The target is a carrier domain-containing protein from Sphingomonadaceae.

Target sequence: MQSMTLDLRTAIETTFHSVMEESGMGLTGPLEDDTVLLESGLDSLGFAILVARLDDELGYDPFSISEDAYYPTTFRDFVAFYEIHKPS

Starting nanobody, numbered sequentially along the chain: EVQLVESGGGLVQAGGSLRLSCAASGFTFSVGRLGWYRQAPGKQRVVVASIWLDGPPYYPDSVKGRFTISRDNAKNTVYLQMNSLKPEDTAVYYCAKIRGGRGDYASHWGQGTQVTVSS

Backbone model:
């Protein structure tokens, strides 16, 4: 089950948990695809920290690549946005 | 601070093999996008391998089938196995952390390790 090499979703999920822990925020439930981000325990500051951390970790920031403002609703939407903008 | 330290370079005869290592620190290694570049005398630094997450490694045609990049997340180390070496493979080899977005570039470099392939 555990791989020495992570997929993008797992990398994002791991960083999400790290940001929550480091910021002293608690998830309101399990982090799942249908989790609504604004109801997960992550606040707007936490979201900004998460995006900044993912930029540092993954080496790209899809919110800076996109010309339009986009605010994903669910964790699934958040991961998909990273997938769509993944560097080749 | 991101640090990349190459080792394993040396003098090898054509047809031989060499394995380079790159010890990495200062970032979450398992999610980092890492690559090997080389610079021959008077030439530009060019990518010869890269690896990221569970995606397939990338190799240019000049080394495909002869070079293999791998990583060991437990040791924070990326490797380059070089087989069937040719004199044109003579270069300084650099480990790099790669960023992407609107274009890819190496954001951090190691010091380099010399590989010399004699005929």
């Amino acid at each position: 089950m555990q791989s020495m090499t992570l997929d993008l979703r797992t990398a994002i999920e791991t960083t999400f948990h790290s940001v929550m822990e480091e910021s002293g925020m608690g998830l309101t439930g399990p982090l799942e695809d249908d989790t609504v981000l604004l109801e997960s325990g992550l606040d707007s500051l936490g979201f900004a920290i998460l995006v900044a951390r993912l930029d540092d970790e993954l080496g790209y920031d899809p919110f800076s690549i996109s010309e339009d403002a986009y605010y994903p609703t669910t964790f699934r939407d958040f991961v998909a946005f990273y997938e769509i903008h993944k560097p080749s | 601070e991101v640090q990349l330290v190459e080792s394993g370079g040396g003098l090898v005869q054509a047809g031989g093999s060499l394995r380079l290592s790159c010890a990495a620190s200062g970032f979450t290694f398992s999610v980092g996008r890492l690559g090997w570049y080389r610079q021959a005398p008077g030439k530009q630094r060019v990518v010869v391998a890269s690896i990221w997450l569970d995606g397939p490694p990338y190799y240019p045609d000049s080394v495909k089938g002869r070079f293999t990049i791998s990583r060991d997340n437990a040791k924070n180390t990326v490797y380059l196995q070089m087989n069937s070496l040719k004199p044109e493979d003579t270069a300084v080899y650099y480990c790099a952390k790669i960023r992407g977005g609107r274009g890819d570039y190496a954001s951090h470099w190691g010091q380099g390790t010399q590989v010399t392939v004699s005929s």

All structures and effects on binding are computed rather than measured.

The first variant has serine in place of Gly101, in the binder's CDR3 loop. By the score it is far inferior to the starting design, which remains the reference. Gly101 only grazes target Tyr60, Ile65 and Pro87, and with serine the binder cannot be placed reliably. Such light contacts do not explain so large a loss.

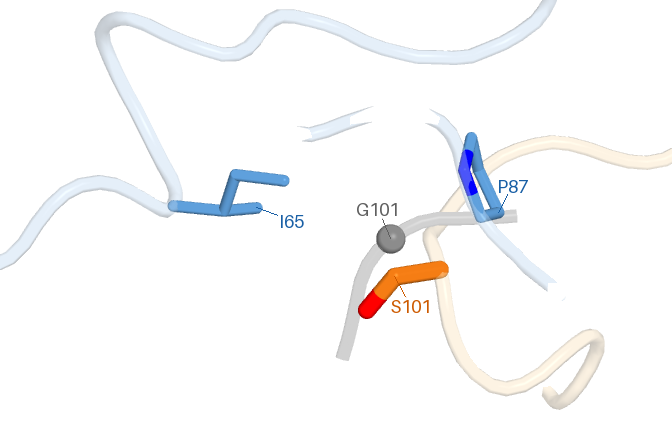
Serine in place of Gly101 near target Ile65 and Pro87, with the old side chain gray, the new one orange and target residues blue. These views use one predicted model apiece and draw its polar contacts as dashes; some don't hold up in repeat predictions, and the text doesn't count them.

With serine in place of Gly32, in CDR1, the predicted effect is neutral, and the reference stands. Either residue merely brushes target Glu57, so the small side chain appears to fit without adding anything.

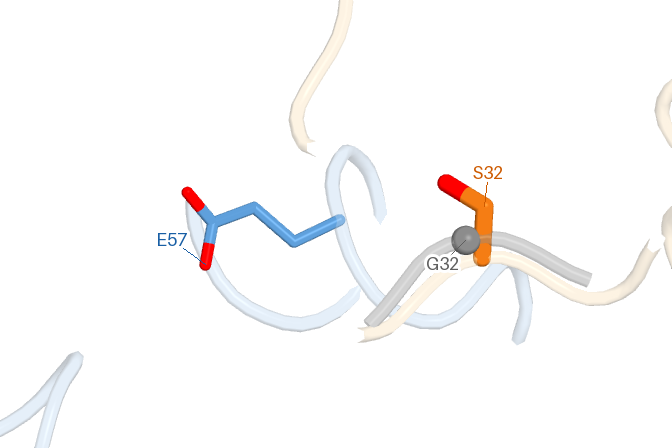
Serine in place of Gly32, beside target Glu57.

Leucine in place of Trp52, in CDR2, has a strongly negative predicted effect. The tryptophan rests against target Leu58, Tyr60, Lys86 and Pro87, whereas the variant has no dependable binding mode. Leucine is also hydrophobic, but probably too small to cover the patch that the flat indole ring spans.

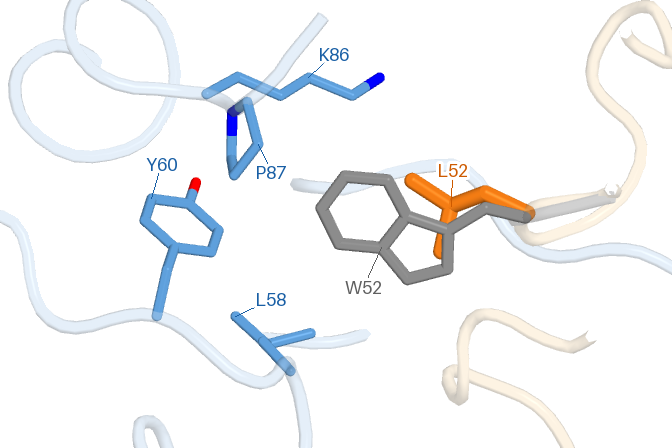
Leucine in place of Trp52, overlaid on the reference pose with target Leu58, Tyr60, Lys86 and Pro87.

A variant with aspartate in place of Gly55, in CDR2, is superior by the score and becomes the reference. The glycine has no stable contact, while the new carboxylate forms a salt bridge with target Lys86, a likely source of the gain. Elsewhere, binder Lys97 gains a hydrogen bond to the backbone of target Asp56, and binder Arg102 stops packing against target Ile65.

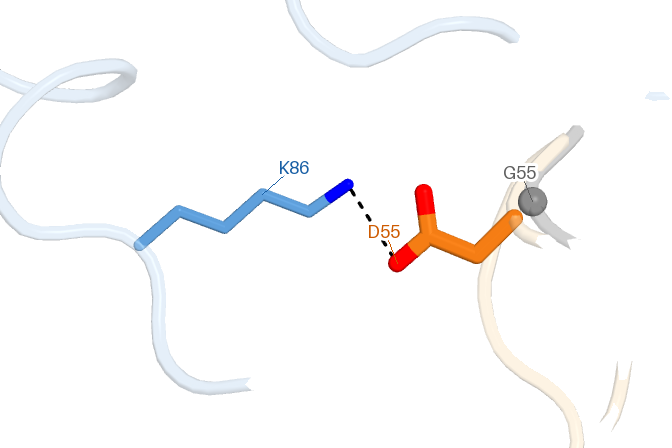
Aspartate in place of Gly55, with target Lys86.

Serine in place of Gly101 returns on this new background, and the predicted effect is negative. The serine packs against target Ile65, where glycine only skims Tyr60, Ile65 and Pro87. The closer contact does not account for the decline, which may reflect a cost to the loop's conformation.

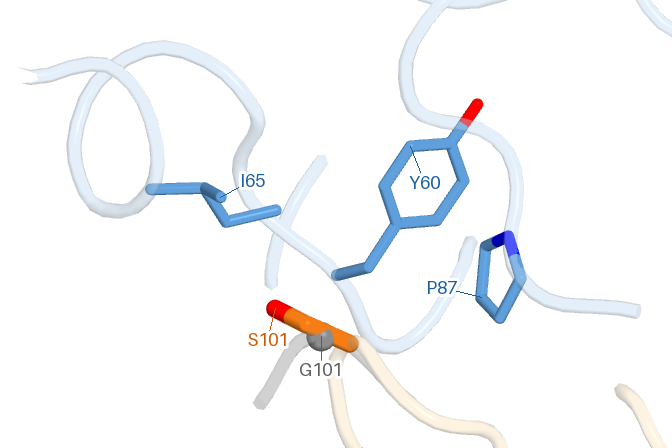
Serine in place of Gly101, with target Tyr60, Ile65 and Pro87.

Combining alanine in place of Gly32 with serine in place of Gly101 gives a variant that is inferior by the score. Ala32 stays in marginal contact with target Glu57, and Ser101 just reaches target Pro87. The result resembles that of Ser101 alone, with no sign that alanine rescues it.

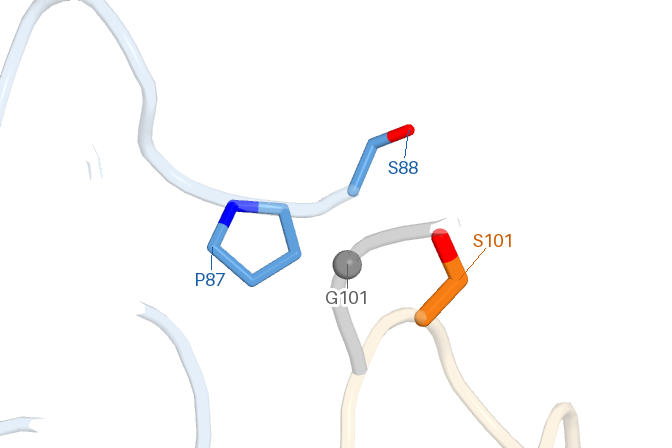
Serine in place of Gly101 near target Pro87 and Ser88, with the earlier binder overlaid on the new pose.

For glycine in place of Asp104 together with serine in place of Tyr105, both in CDR3, the predicted effect is positive. The pair joins binder Asp55 in the reference. Asp104 lightly touches target Pro87 and Ser88, while Tyr105 and both new residues lack any lasting contact.

The gains lie nearby: binder Arg99 adds a hydrogen bond to the backbone of target Gly59, and binder Arg102 settles against target Ser88 with a hydrogen bond between their backbones. Smaller residues may let the loop sit more closely, although neither substitution can be credited alone.

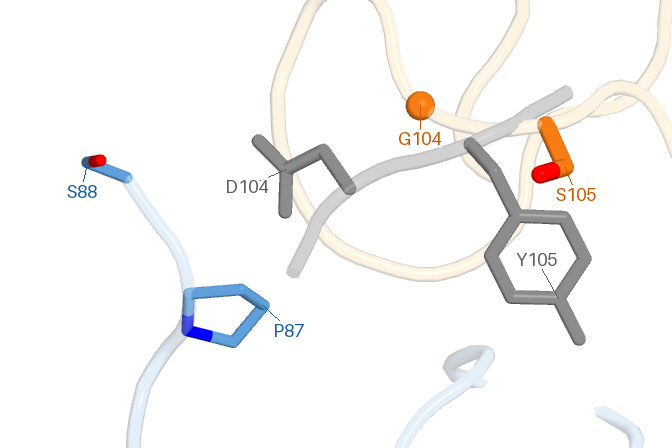
Glycine in place of Asp104 and serine in place of Tyr105, with target Pro87 and Ser88.

Phenylalanine in place of Leu53, in CDR2, is paired with threonine in place of Gly101. This variant is far inferior by the score, and its placement is uncertain. In the reference, Leu53 makes hydrophobic contact with target Leu6 and Leu8, and Gly101 grazes target Pro87 and Ser88. The ring could crowd the leucines, or the branched threonine could strain CDR3.

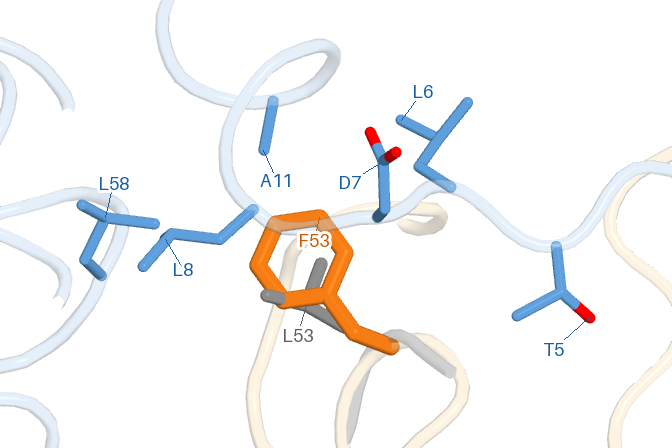
Phenylalanine in place of Leu53, overlaid on the reference pose with target Leu6, Leu8, Ala11 and Leu58.

Asparagine in place of Lys97, in CDR3, has a negative predicted effect. Lysine donates a hydrogen bond to the backbone of target Asp56, which the shorter asparagine apparently cannot reach. The losses extend to CDR1, where Thr28 gives up its hydrogen bonds to target Glu57 and Ser30 its packing against target Leu6.

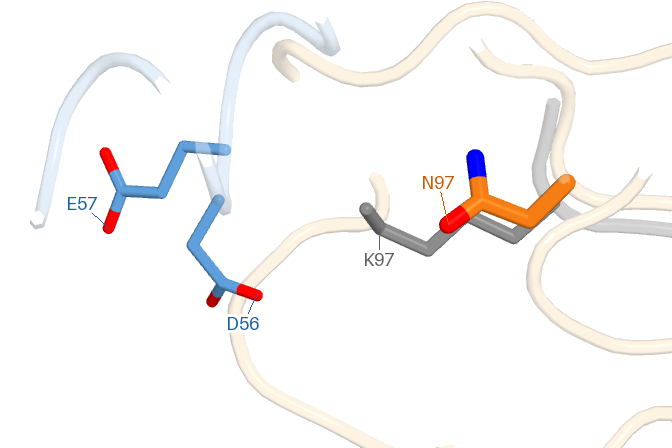
Asparagine in place of Lys97, with target Asp56 and Glu57.

With tyrosine in place of Trp52, the design is far inferior by the score. No reliable arrangement replaces the tryptophan's packing against target Leu58, Tyr60, Lys86 and Pro87. Taken with the leucine result, this suggests that neither aromaticity nor hydrophobicity suffices, and that the indole's size and shape matter.

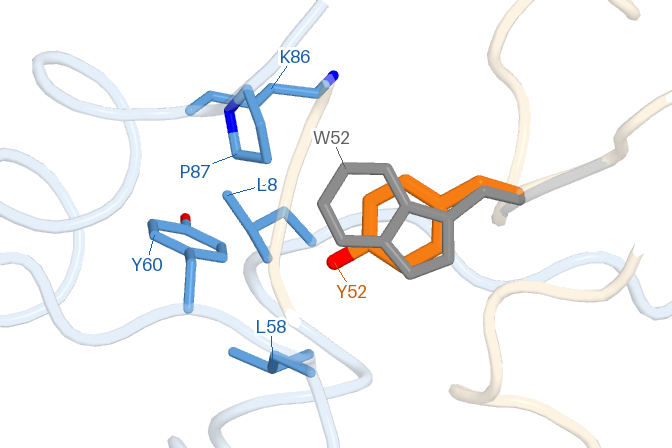
Tyrosine in place of Trp52, overlaid on the reference pose with target Leu58, Tyr60, Lys86 and Pro87.

The predicted effect of alanine in place of Gly100, in CDR3, is strongly negative. Gly100 forms a backbone-to-backbone hydrogen bond with target Gly59. The variant docks differently, with Ala100 against target Ala52 and Arg53 and its backbone hydrogen-bonded to target Asp56. Even a methyl group seems to upset the original close approach of the two chains.

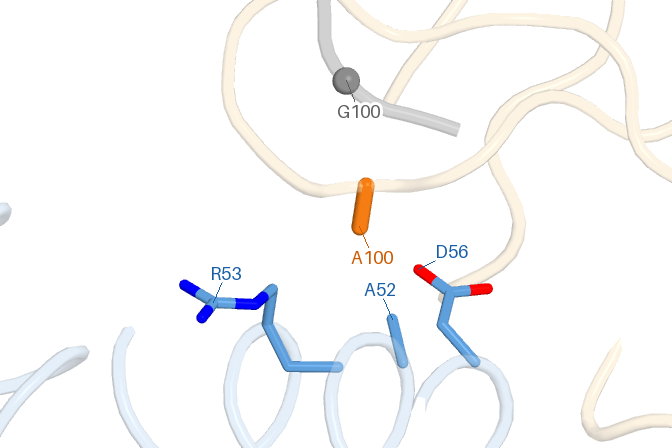
Alanine in place of Gly100 near target Ala52, Arg53 and Asp56, with the earlier binder overlaid on the new pose.

A variant carrying tyrosine in place of Gly32 and isoleucine in place of Gly101 is far inferior by the score. The glycines make only glancing contact, Gly32 with target Glu57 and Gly101 with target Pro87 and Ser88, and the variant yields no trustworthy complex. Added bulk may distort either loop, but the two effects cannot be separated.

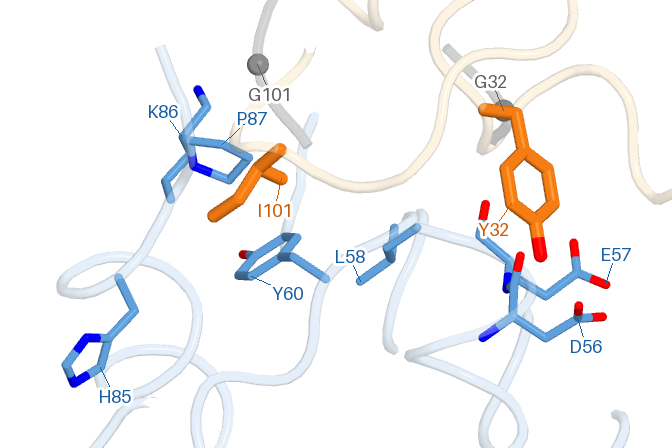
Tyrosine in place of Gly32 and isoleucine in place of Gly101, overlaid on the reference pose with target Glu57, Tyr60 and Pro87.

Leucine in place of Gly100 has a strongly negative predicted effect. Where glycine bonds to the backbone of target Gly59, leucine leaves the binder without a well-defined position. As with alanine, the likely cause is a lack of room, or a backbone shape that only glycine adopts easily.

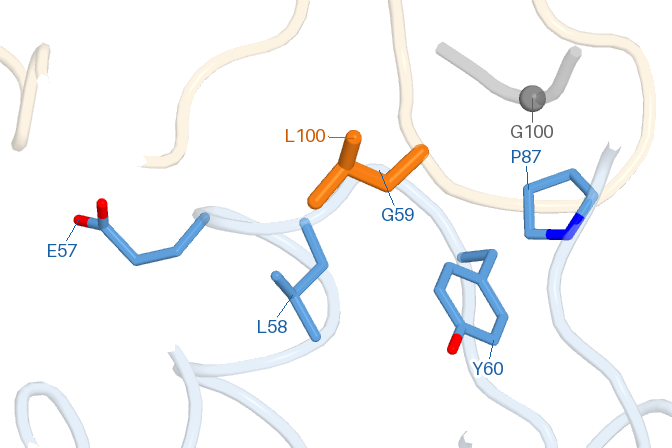
Leucine in place of Gly100, overlaid on the reference pose with target Leu58, Gly59 and Tyr60.

Asparagine in place of Arg99, in CDR3, makes the design inferior by the score. Arginine forms a salt bridge with target Asp55, hydrogen-bonds to the target backbone at Asp55 and Gly59, and lies against Gly59. The short, neutral asparagine keeps only a faint contact with Gly59, suggesting that reach and positive charge are useful here.

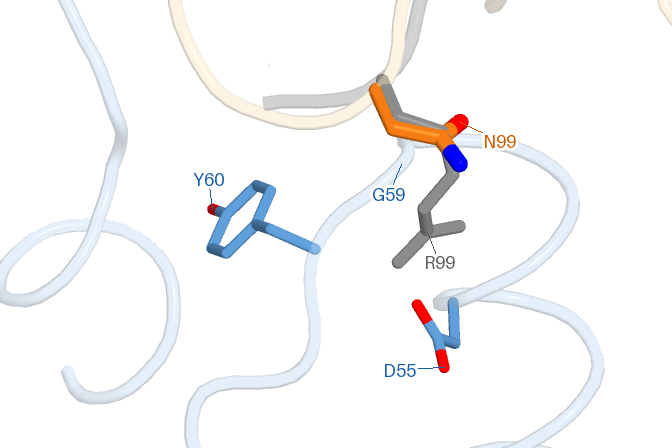
Asparagine in place of Arg99, with target Asp55, Gly59 and Tyr60.

When isoleucine in place of Val31, in CDR1, accompanies histidine in place of Arg99, the predicted effect is strongly negative. Like valine, isoleucine packs against target Ala11, Glu57 and Leu58. Histidine retains the contacts with target Gly59 and hydrogen-bonds to target Asp55, but the salt bridge is gone, and binder Ser30 leaves target Leu6. Both the lost charge and the extra bulk may contribute.

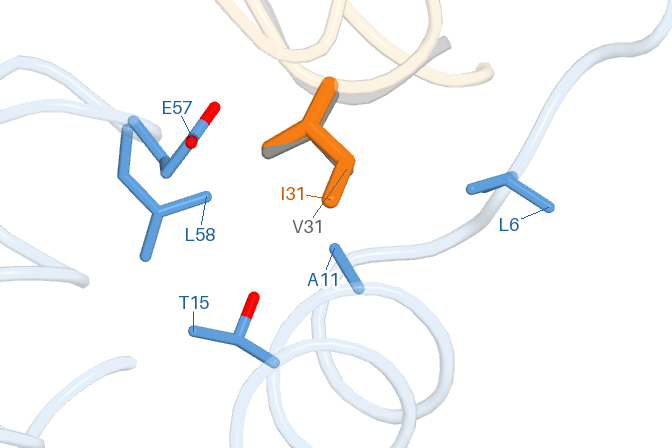
Isoleucine in place of Val31, with target Leu6, Ala11, Glu57 and Leu58.

With tyrosine in place of both Val31 and Trp52, the variant is far inferior by the score. Valine's fit against target Ala11, Glu57 and Leu58 and tryptophan's against the adjoining patch give way to an uncertain pose. Tyr52 alone is already very damaging, so little can be inferred about Tyr31.

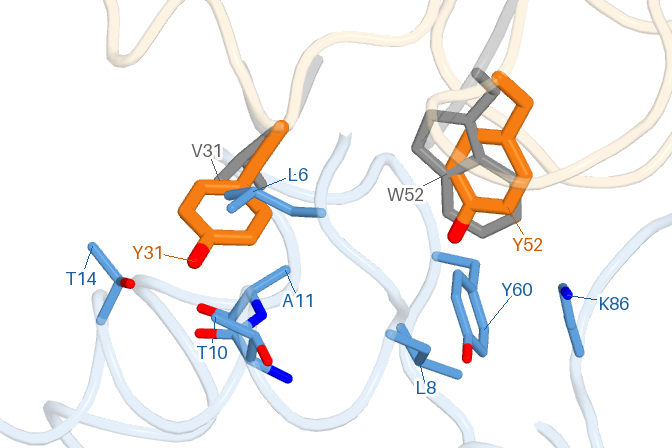
Tyrosine in place of Val31 and Trp52, overlaid on the reference pose with target Leu8, Ala11, Tyr60 and Lys86.

Threonine in place of both Val31 and Gly101 produces a strongly negative predicted effect. Thr31 still packs against target Ala11 and Leu58 and adds a hydrogen bond to the backbone of Glu57, while Thr101 skims target Ile65 and Pro87. Binder Thr28 trades its backbone hydrogen bond to target Glu57 for packing, and binder Arg99 loses its bond to target Gly59. These losses may outweigh the new bond, and either substitution could be responsible.

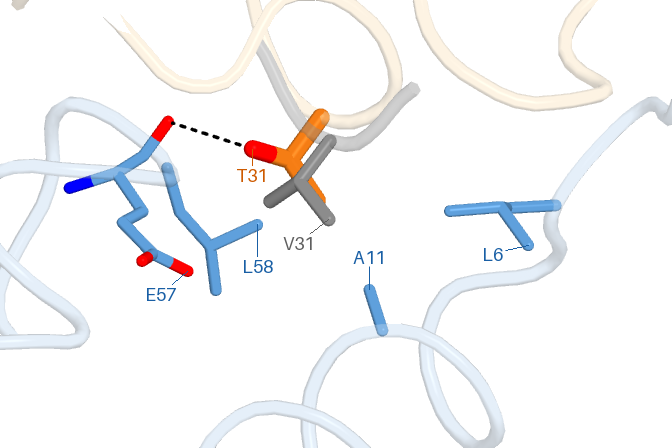
Threonine in place of Val31, with target Leu6, Ala11, Glu57 and Leu58.

Lysine in place of Arg99 with asparagine in place of Gly100 is far inferior by the score. The original pair holds target Asp55 and Gly59, whereas the variant cannot be positioned with confidence. Lysine preserves the charge, and other replacements of Gly100 fare badly, so Asn100 is the likelier cause, though it is not tested alone.

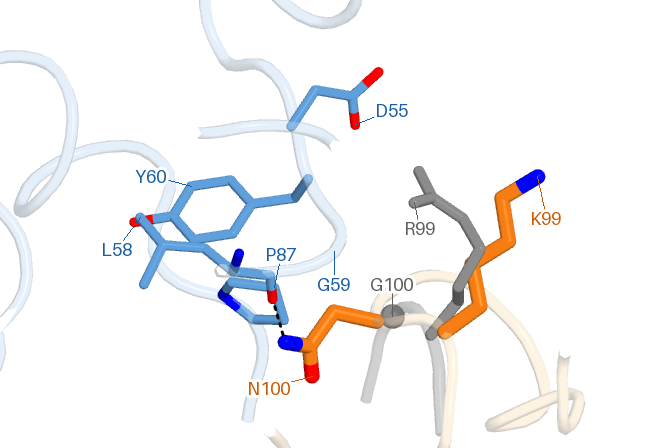
Lysine in place of Arg99 and asparagine in place of Gly100, with target Asp55, Gly59 and Tyr60.

Tryptophan in place of Ser30, in CDR1, is paired with asparagine in place of Gly101. The predicted effect is strongly positive, and this variant becomes the reference. Serine packs only against target Leu6, while the indole spreads over Met4, Leu6, Thr10, Ala11 and Thr14. Asn101 turns a glancing contact with target Pro87 and Ser88 into a hydrogen bond to the Ser88 backbone.

Binder Arg33 and Lys97 also gain hydrogen bonds to the target backbone, at Ser88 and Glu57 respectively. In exchange, Trp52 no longer packs against target Leu58, nor Leu53 against target Leu6, and Arg99 loses its bond to target Gly59. Wider nonpolar burial and the new hydrogen bonds plausibly outweigh these losses, but each substitution's share is unknown.

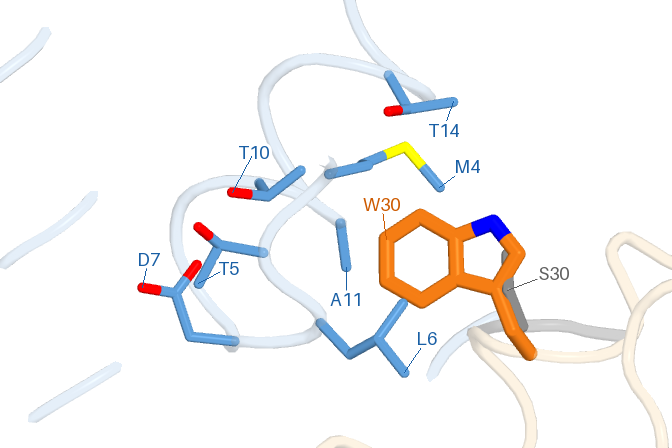
Tryptophan in place of Ser30, with target Met4, Leu6, Thr10, Ala11 and Thr14.

This variant is the best overall, carrying Trp30, Asp55, Asn101, Gly104 and Ser105. It is far superior to the starting design by the score, and its interface is predicted with confidence.

Final sequence: EVQLVESGGGLVQAGGSLRLSCAASGFTFWVGRLGWYRQAPGKQRVVVASIWLDDPPYYPDSVKGRFTISRDNAKNTVYLQMNSLKPEDTAVYYCAKIRGNRGGSASHWGQGTQVTVSS

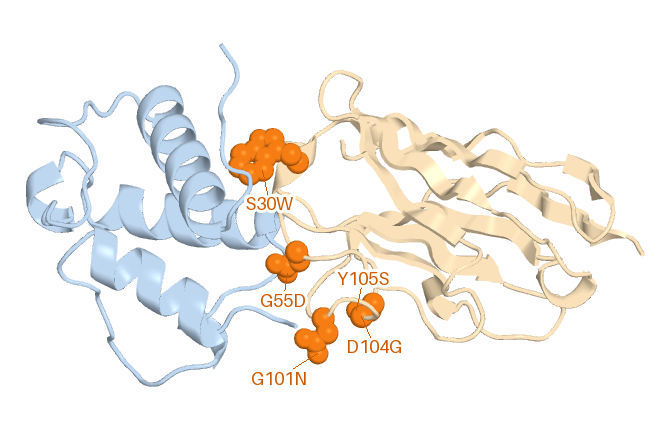
The final complex, with the target pale blue, the binder pale orange and side chains that differ from the start as orange spheres.

Against this target, the predictions favor broad nonpolar packing flanked by complementary charges. On the binder, this means tryptophan at 30 over the target's N-terminal loop and helix, tryptophan at 52 against target Tyr60, Lys86 and Pro87, and the aliphatic Val31 and Leu53 alongside. An aspartate at binder position 55 pairs with target Lys86, and an arginine at 99 with target Asp55. Hydrogen bonds complete the site: binder Thr28, the long Lys97 and Gly100 engage the target from Asp56 to Gly59, binder Asp54 meets the backbone of target Leu6, and binder Arg33, Asn101 and Arg102 hold target Ser88. Small residues at 104 and 105 are favored as a pair.

The predictions disfavor a smaller side chain at binder position 52, short neutral residues at 97 or 99, and replacement of Gly100. At 101, serine is unfavorable, threonine and isoleucine appear only in much poorer variants, and asparagine is supported only in combination with Trp30.